# Shaping a minibinder for a Listeriaceae protein

Our target is the Activator of Hsp90 ATPase homologue 1/2-like C-terminal domain-containing protein from Listeriaceae.

Here is its sequence: MQEKYQKITDTSGIMTFELELDSKIAKVWELIATTKGFAQWFPELSVGESGVDGLILFDFGNGEYEEMTITVYEPKSILEYTWDKNRVRFQLTDQGEKTTLRFTEEINELTTHTPRDISGWHMCLQKIQGILENKDVSFTEDEFLALFDKYQALMN

And here is the starting minibinder: MPFLSRSARRELRGFRPVFRAFFGVPVAVLLPALDAMAGMSDREAIRYAFSFARRKKEERERRRR

Predicted starting complex, target first:
């Protein structure tokens, strides 16, 4: 997986992850853009309504939900939705038997907690790759801390 | 249920992608820990969250028996 941070201002930037997935694009889309897919790697998320101006829901498990607005929806190509003050985008490129996934987070408000969020997305992307390869992916506390230190240094 | 405090919401934002998939427990189980983490450094908060989640997971497993 390739990782790149582009600083725009002291409080904004773009985090990019790019990886090759050993699966056809339709299967990757089902995993990243449907409630059934989310249940496998990010179970708090579900699709409330698909399409532009539709919703991704985050379930707190206490009767409360947070709503994220879908800002781009191109089946088997691009899903983008709001993420607090930021935006996350999943872009798929068809490579035949494989799929290139480019994940970006457009960071409009960089905070001291942003490296934790990005470390979580790193782990999610590895989980997605693992699911498509029939591998269990887990991270220890120390592995998470190492990711946090890496991204904190990168985003300085 | 009352809304999360501002400090708890700030801590939650830094962990949203990791809850059930990696902590192994629902977000609701971890909500009581979020306010305690607000006074910690990021490293301390991460360690606390993993330790808290591990204890809650073990408690749940014991109750099944």
């Amino acid at each position: 997986m390739q990782e790149k941070y582009q600083k725009i201002t002291d409080t904004s930037g773009i985090m990019t992850f790019e990886l090759e997935l050993d699966s056809k694009i339709a299967k990757v889309w089902e995993l990243i853009a449907t409630t059934k897919g989310f249940a496998q790697w990010f179970p708090e998320l579900s699709v409330g309504e698909s399409g532009v101006d539709g919703l991704i829901l985050f379930d707190f498990g206490n009767g409360e939900y947070e709503e994220m607005t879908i800002t781009v929806y191109e089946p088997k190509s691009i899903l983008e939705y709001t993420w607090d003050k930021n935006r996350v985008r999943f872009q798929l490129t068809d490579q035949g038997e494989k799929t290139t996934l480019r994940f970006t987070e457009e960071i409009n408000e960089l905070t001291t907690h942003t490296p934790r969020d990005i470390s979580g997305w790193h782990m999610c992307l590895q989980k997605i790759q693992g699911i498509l390869e029939n591998k269990d992916v887990s991270f220890t506390e120390d592995e998470f801390l190492a990711l946090f230190d890496k991204y904190q240094a990168l985003m300085n | 249920m009352p809304f999360l405090s501002r400090s708890a919401r700030r801590e939650l934002r830094g962990f949203r992608p990791v809850f059930r998939a990696f902590f192994g427990v629902p977000v609701a189980v971890l909500l009581p820990a979020l306010d305690a983490m607000a006074g910690m450094s990021d490293r301390e908060a991460i360690r606390y969250a993993f330790s808290f989640a591990r204890r809650k997971k073990e408690e749940r497993e014991r109750r099944r028996r």

Every structure and outcome I describe is a computed prediction, plausible but untested by experiment.

## 1. E11A, V27A, F50L

Our template, the best design so far, is initially the starting binder. Its E11 hydrogen-bonds to target H113 and forms a salt bridge with R116. V27 rests on target E44, F58 and F60, and F50 on target T140, E141 and F144.

This mutant is predicted to engage the target far less strongly than the template. A11 loses its partners, A27 makes only a backbone hydrogen bond, and L50 gives up target T140. Shrinking all three probably removes too much at once.

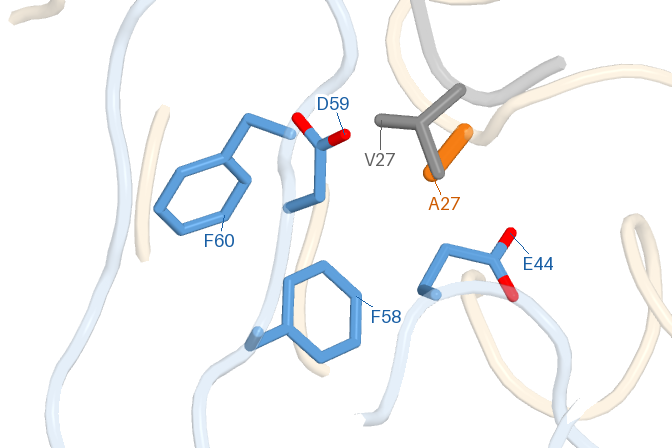
V27A near target E44, F58 and F60, with the old side chain gray, the new one orange and target residues blue. These views use one predicted model apiece and draw its polar contacts as dashes; the discussion ignores those that don't recur across predictions.

## 2. V27R, L31A, R43M

On binder helix 2, V27 touches target E44, F58 and F60, and L31 touches target N62. On helix 3, R43 meets target L145 and D149.

My guess, from the prediction, is that these changes greatly weaken binding. No reliable bound arrangement emerges, so we have no contacts to inspect. A long, charged arginine may fit poorly in valine's place.

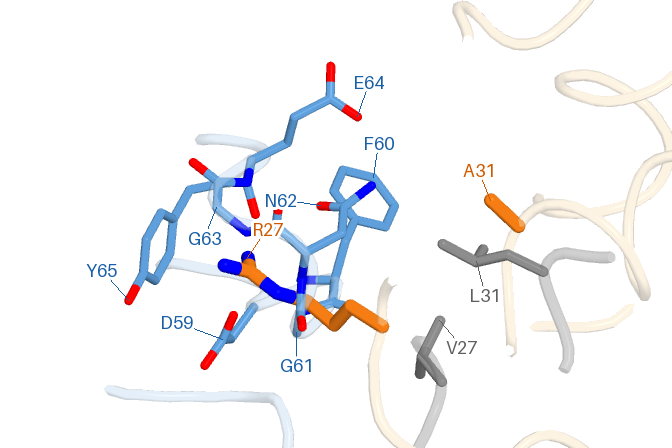
V27R and L31A, overlaid on the template's pose near target F60, G61 and N62.

## 3. M1Q, L12I, F19R, I46W

Binder M1 only grazes the target. L12 and F19, on helix 1, lean on target F60 and F58 respectively, while I46 nestles among target R116, F144, L145 and F148.

Mutant versus template: predicted far worse, again without a dependable pose. Putting charge against an aromatic ring could be costly, as could the bulk of tryptophan, but I cannot separate them.

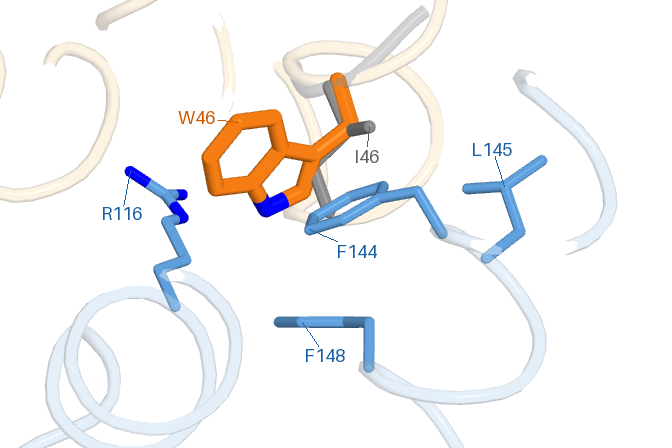
I46W beside target R116, F144, L145 and F148.

## 4. A21L, F22V, D42E, F50L

On helix 1, A21 brushes target W41 and P43, while F22 covers target M123, C124, K127 and F139. On helix 3, D42 meets target H113, R116 and F148, and F50 meets target T140, E141 and F144.

This mutant is predicted to engage the target more strongly, and it becomes the template. The pose shifts. L21 takes over target M123, K127 and F139, adding a backbone hydrogen bond to F139, while V22 lies along target F139 to E141. The longer E42 keeps its partners and reaches target T112, and L50 settles on target F144 and L145. I suspect a better hydrophobic fit, though the changes share the credit.

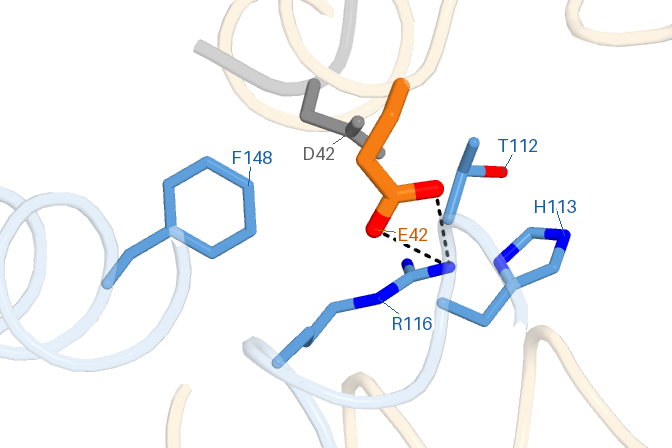
D42E beside target T112, H113, R116 and F148.

## 5. R6Y, R10N, F23R, R43H

In our new template, R6 forms salt bridges with target D84 and E109, and R43 with target D149. R10 touches target H113, and F23 touches target E141.

I expect from the model that these changes sharply weaken binding. The binder sits differently, and none of the new residues holds a lasting contact. Removing several charge pairings together may leave it less well oriented.

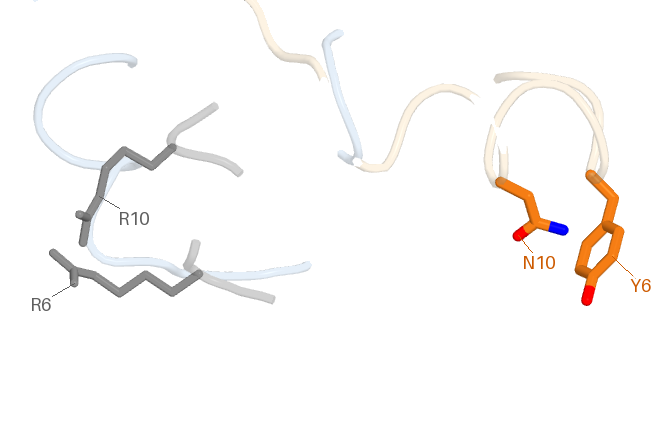
R6Y and R10N, with the template overlaid on the new pose.

## 6. R10E, L21E, I46L

Here R10 rests on target H113 and I46 on target F148, while L21 occupies the target's M123, K127 and F139 patch.

Against the template, the computed verdict is far worse. E10 still touches target H113 and L46 broadens its contacts, but E21 retains only target F139, without the backbone bond. A carboxylate is costly to strip of water, so it probably suits this greasy patch badly.

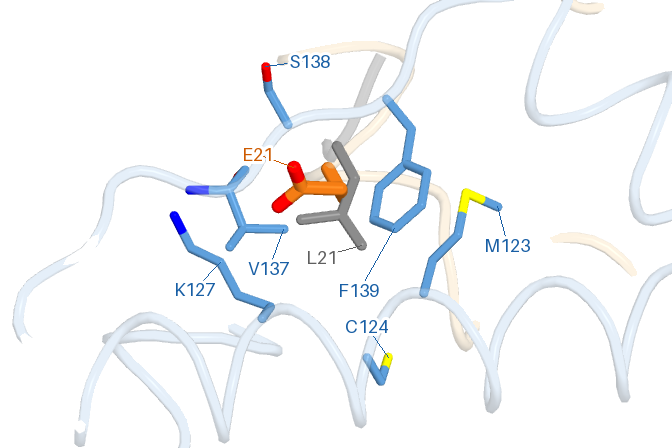
L21E near target M123, C124, K127 and F139.

## 7. V18F, L21Y, V27Y

Now three aliphatic residues become aromatic. V18 touches target F144, L21 sits on target M123, K127 and F139, and V27 touches target E44.

The modelled mutant engages the target far less strongly than the template. F18 adds target G120 and M123, and Y27 adds target F58 and F60, but Y21 turns to target W41 and abandons the backbone bond to F139. Extra contact need not mean better fit: these rings may simply be too large.

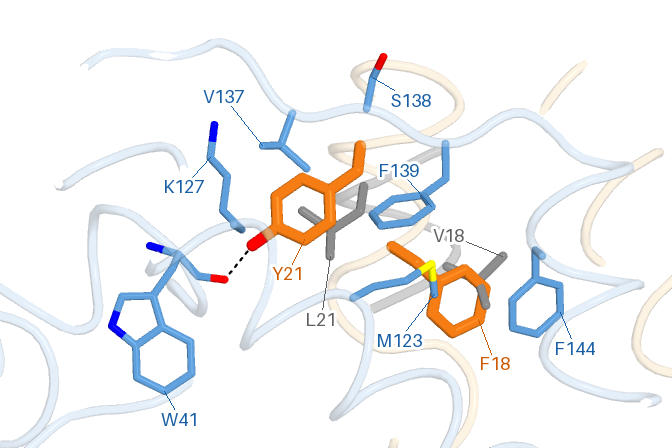
L21Y and V18F near target W41, M123, K127, F139 and F144.

## 8. R9L, R20N, V22D

All three sit on helix 1. R9 meets target F60 and E64, R20 meets target P43 and E44, and V22 lies along target F139 to E141.

My reading of the prediction is that binding weakens greatly. L9 keeps target F60 and N20 hydrogen-bonds to target E44, but neither can form a salt bridge. D22 nearly loses touch with the target. I suspect that aspartate most, since it replaces a nonpolar contact beside acidic target E141.

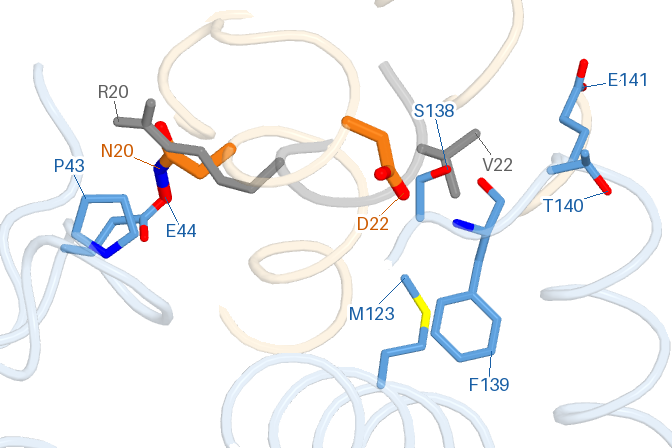
V22D and R20N with target P43, E44, F139 and E141.

## 9. M1L, R9K, V27Y

Binder M1 skims target N62. R9 rests on target F60 and pairs with E64, and V27 touches target E44.

Mutant against template: far worse in the model. Yet L1 settles on target N62, K9 preserves arginine's contacts, and Y27 gains target F58 and F60. These contacts don't explain the drop, although V27Y now appears in two poor mutants.

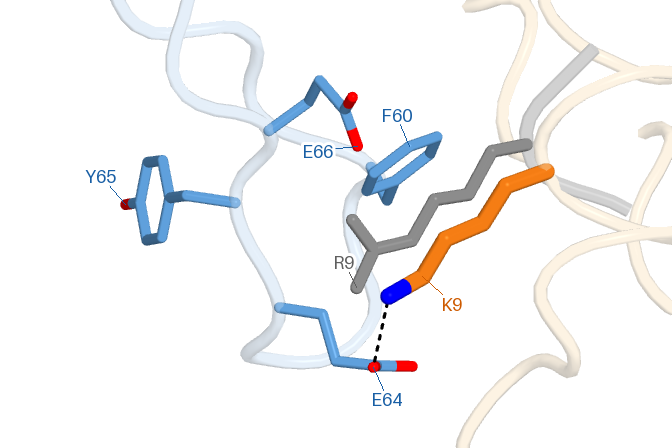
R9K near target F60, E64 and E66.

## 10. R13L, V22M, E42S, I46F

Binder R13 lies across target F58 and W83 and forms salt bridges with E66 and D84. E42 bonds to target H113 and R116. V22 touches target F139 to E141, and I46 touches target F148.

This mutant is expected to engage the target far less strongly than the template. M22 adds target M123, and F46 moves to target F144 and L145. L13 keeps the aromatic contacts, but both it and S42 lose their salt bridges. That lost charge pairing is my likeliest explanation.

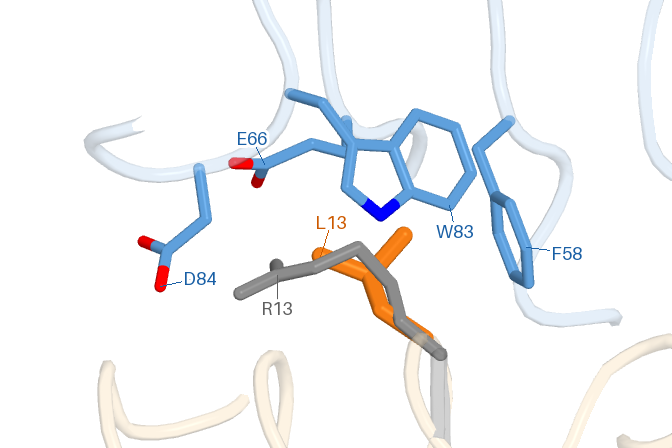
R13L among target F58, E66, W83 and D84.

## 11. F3P, R16A, R20Q

In the binder's opening loop, F3 grazes target E64. R16 touches target F42, E44 and F58 and hydrogen-bonds to the W41 backbone. R20 touches target P43 and pairs with E44.

My guess, following the model, is that these changes greatly strengthen binding, so all three enter the template. P3 remains peripheral, A16 keeps target F42 and F58, and Q20 keeps target P43. Nearby, P17 gains target F42, V18 gains target M123, and V27 gains target F58. Removing bulky arginines may let the helices seat more snugly, though no change is tested alone.

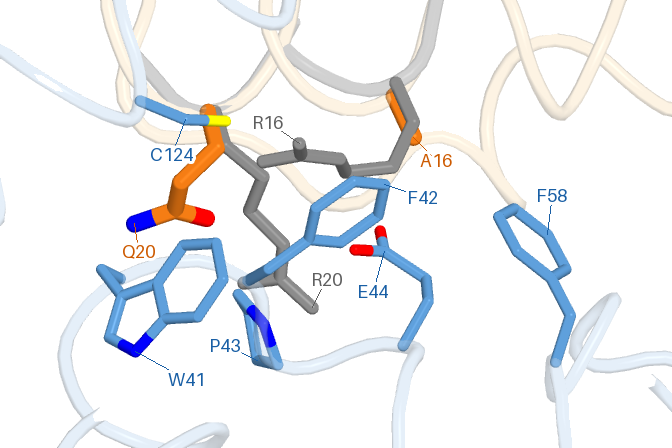
R16A and R20Q near target F42, P43, E44 and F58.

## 12. L4E, F15V, L31F, L50G

Binder L4 touches target F60 and E64, and F15 lies on target R116. L31 meets target N62, while L50 covers target F144 and L145.

Compared with the new template: predicted far worse. V15 holds its contact and F31 adds target F60, but E4 lets go and G50 hardly reaches the target. Losing both leucines probably uncovers hydrophobic surface, and glycine may also loosen helix 3.

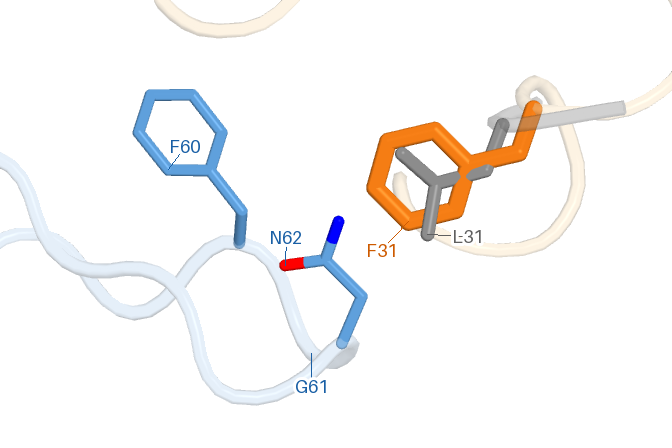
L31F beside target F60, G61 and N62.

## 13. R9K, E11N, R43I, R55E

Here R9, E11 and R43 form salt bridges with target E66, R116 and D149 respectively. Binder R55 has no regular partner.

This mutant is predicted to engage the target about as strongly as the template, which we keep. K9 pairs with target E64 instead, N11 hydrogen-bonds to target R116, and I43 merely brushes target F148. The polar replacements seem adequate, and the bridge to target D149 looks dispensable.

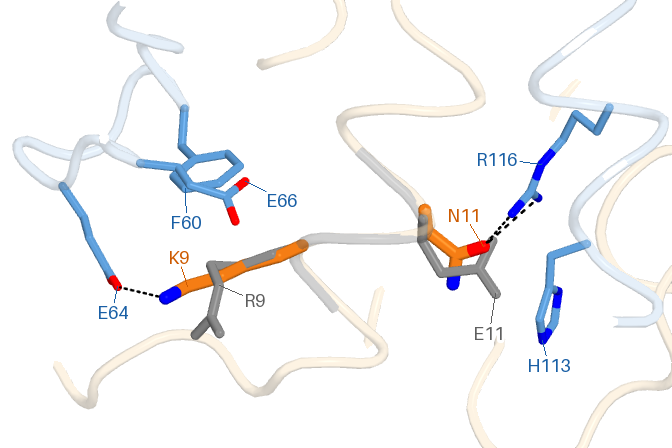
R9K and E11N with target F60, E64, E66 and R116.

## 14. R6K, V18F, R54H

Binder R6 pairs with target D84 and E109, and R54, on helix 3, with target E141. V18 sits against target M123 and F144.

I take the prediction to mean much weaker binding. K6 and H54 lose the salt bridges, leaving K6 near the target's positive K85. F18 keeps only target F144, and binder L21 slips off target C124. As in mutant 7, phenylalanine may crowd this site, though the lost bridges could contribute.

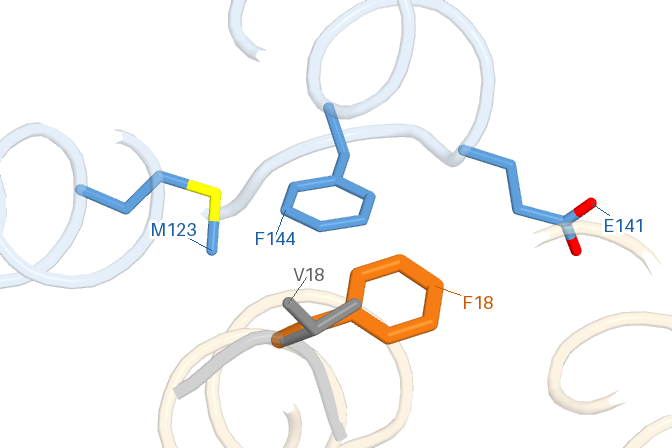
V18F near target M123, E141 and F144.

## 15. R9V, R43Q, I46Y

Binder R9 meets target F60 and E66, R43 meets target F148 and D149, and I46 rests on target F144 and F148.

Mutant versus template: about equal in the model, so the template stands. V9 keeps only target F60, and Q43 disengages. Y46 stays on target F148 and hydrogen-bonds to H113 and R116. Either those bonds compensate, or the lost salt bridges matter little.

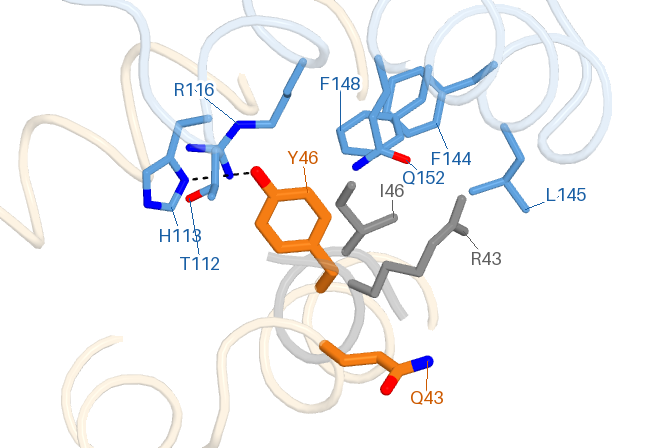
I46Y and R43Q near target H113, R116, F144 and F148.

## 16. R6E, V22I, V27A, R43I

Recall that R6 pairs with target D84 and E109, and R43 with target D149. V22 follows target F139 to E141, and V27 touches target E44 and F58.

The computed mutant engages the target about as strongly as the template, and we carry nothing forward. E6 faces the like charge of target D84, I43 scarcely makes contact, and A27 keeps just its backbone bond to target E44. But I22 adds target M123 and F144, perhaps offsetting those losses. Evidently the R6 bridges are not essential here.

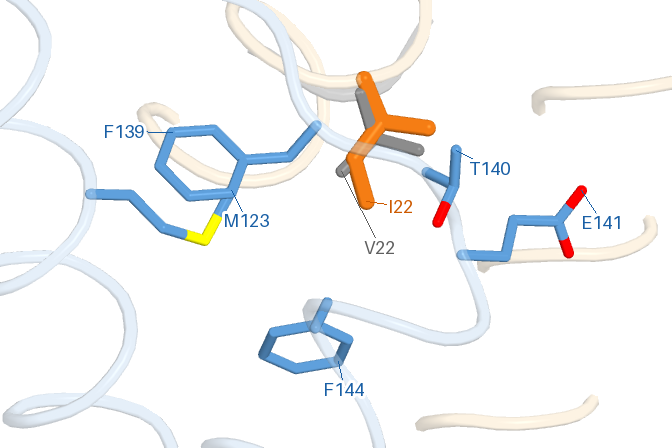
V22I among target M123, F139, T140, E141 and F144.

## 17. P2K, R9Y, L12F, E42N

Binder P2 skims target E64. R9 and L12 share target F60, with R9 also bridging to target E66. E42 touches target T112, H113 and F148 and pairs with R116.

My guess from the model is that these changes weaken binding. K2 has no stable partner, while Y9 and F12 stay on target F60. N42 holds only target T112. As with E42S, losing the acid opposite target R116 is a plausible cause.

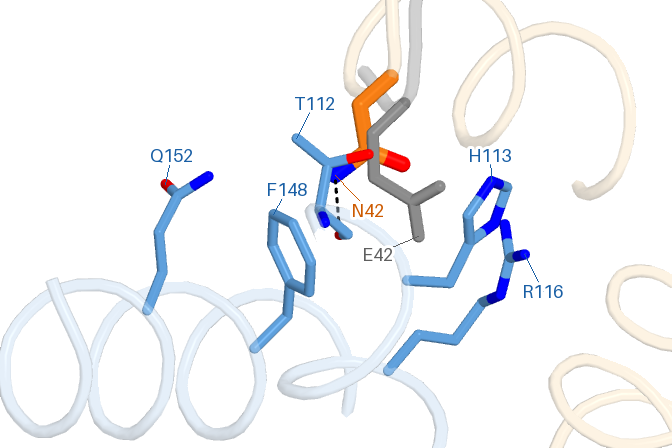
E42N near target T112, H113, R116 and F148.

## 18. R10P, V27L, L50V

Binder R10 meets target E109 and H113, V27 meets target E44 and F58, and L50 covers target F144 and L145.

Set against the template: predicted far worse. L27 adds target F60, but P10 makes only glancing contact, and V50 trades the hydrophobic pair for target E141. Proline may distort helix 1, and valine is probably too short to replace leucine.

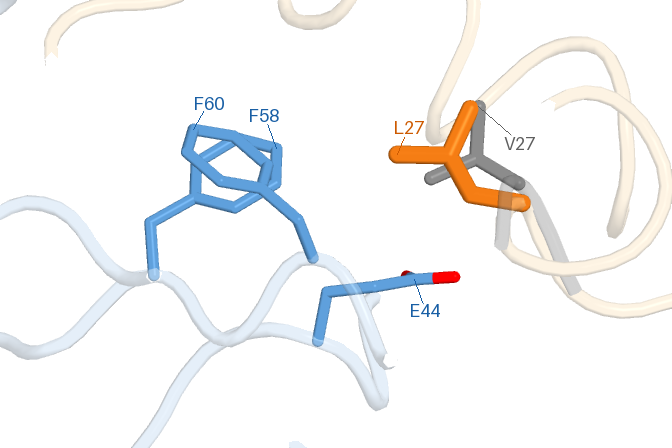
V27L beside target E44, F58 and F60.

## What this target wants

The best design is mutant 11, which carries F3P, R16A, R20Q, A21L, F22V, D42E and F50L. It is predicted to bind far better than the starting binder.

Here is its sequence: MPPLSRSARRELRGFAPVFQLVFGVPVAVLLPALDAMAGMSEREAIRYALSFARRKKEERERRRR

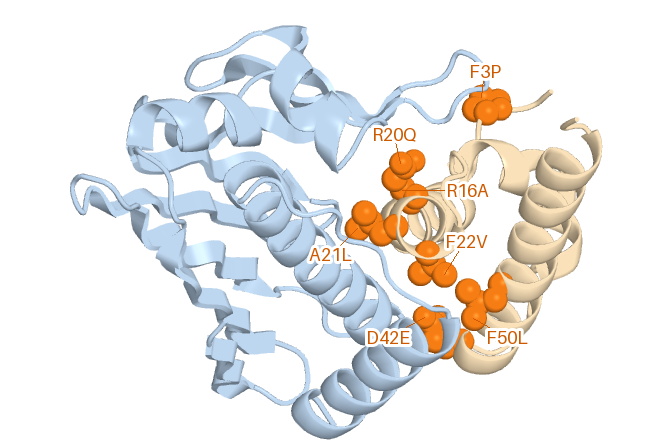
The final complex, with the target pale blue, the binder pale orange and side chains that differ from the start as orange spheres.

Because the changes come in groups, my advice on single positions is inference. On binder helix 1, the predictions favor compact nonpolar residues: A16 and P17 against target F42, V18 against target M123 and F144, and L21 against target M123, C124 and K127, with its backbone bonded to F139. Valine or isoleucine suits position 22, and neutral glutamine serves at 20. On helix 3, they favor leucine at 50 over target F144 and L145, and accept isoleucine or tyrosine at 46.

They also favor charge in particular places: R13 opposite target E66 and D84, and an acid at binder position 42 opposite target R116. The salt bridges from binder positions 6, 9 and 43 look more negotiable.

Finally, the predictions favor a binder that avoids acids at 21 and 22, aromatic rings at 18 and 21, anything larger than valine at 27, anything smaller than leucine at 50, and proline at 10.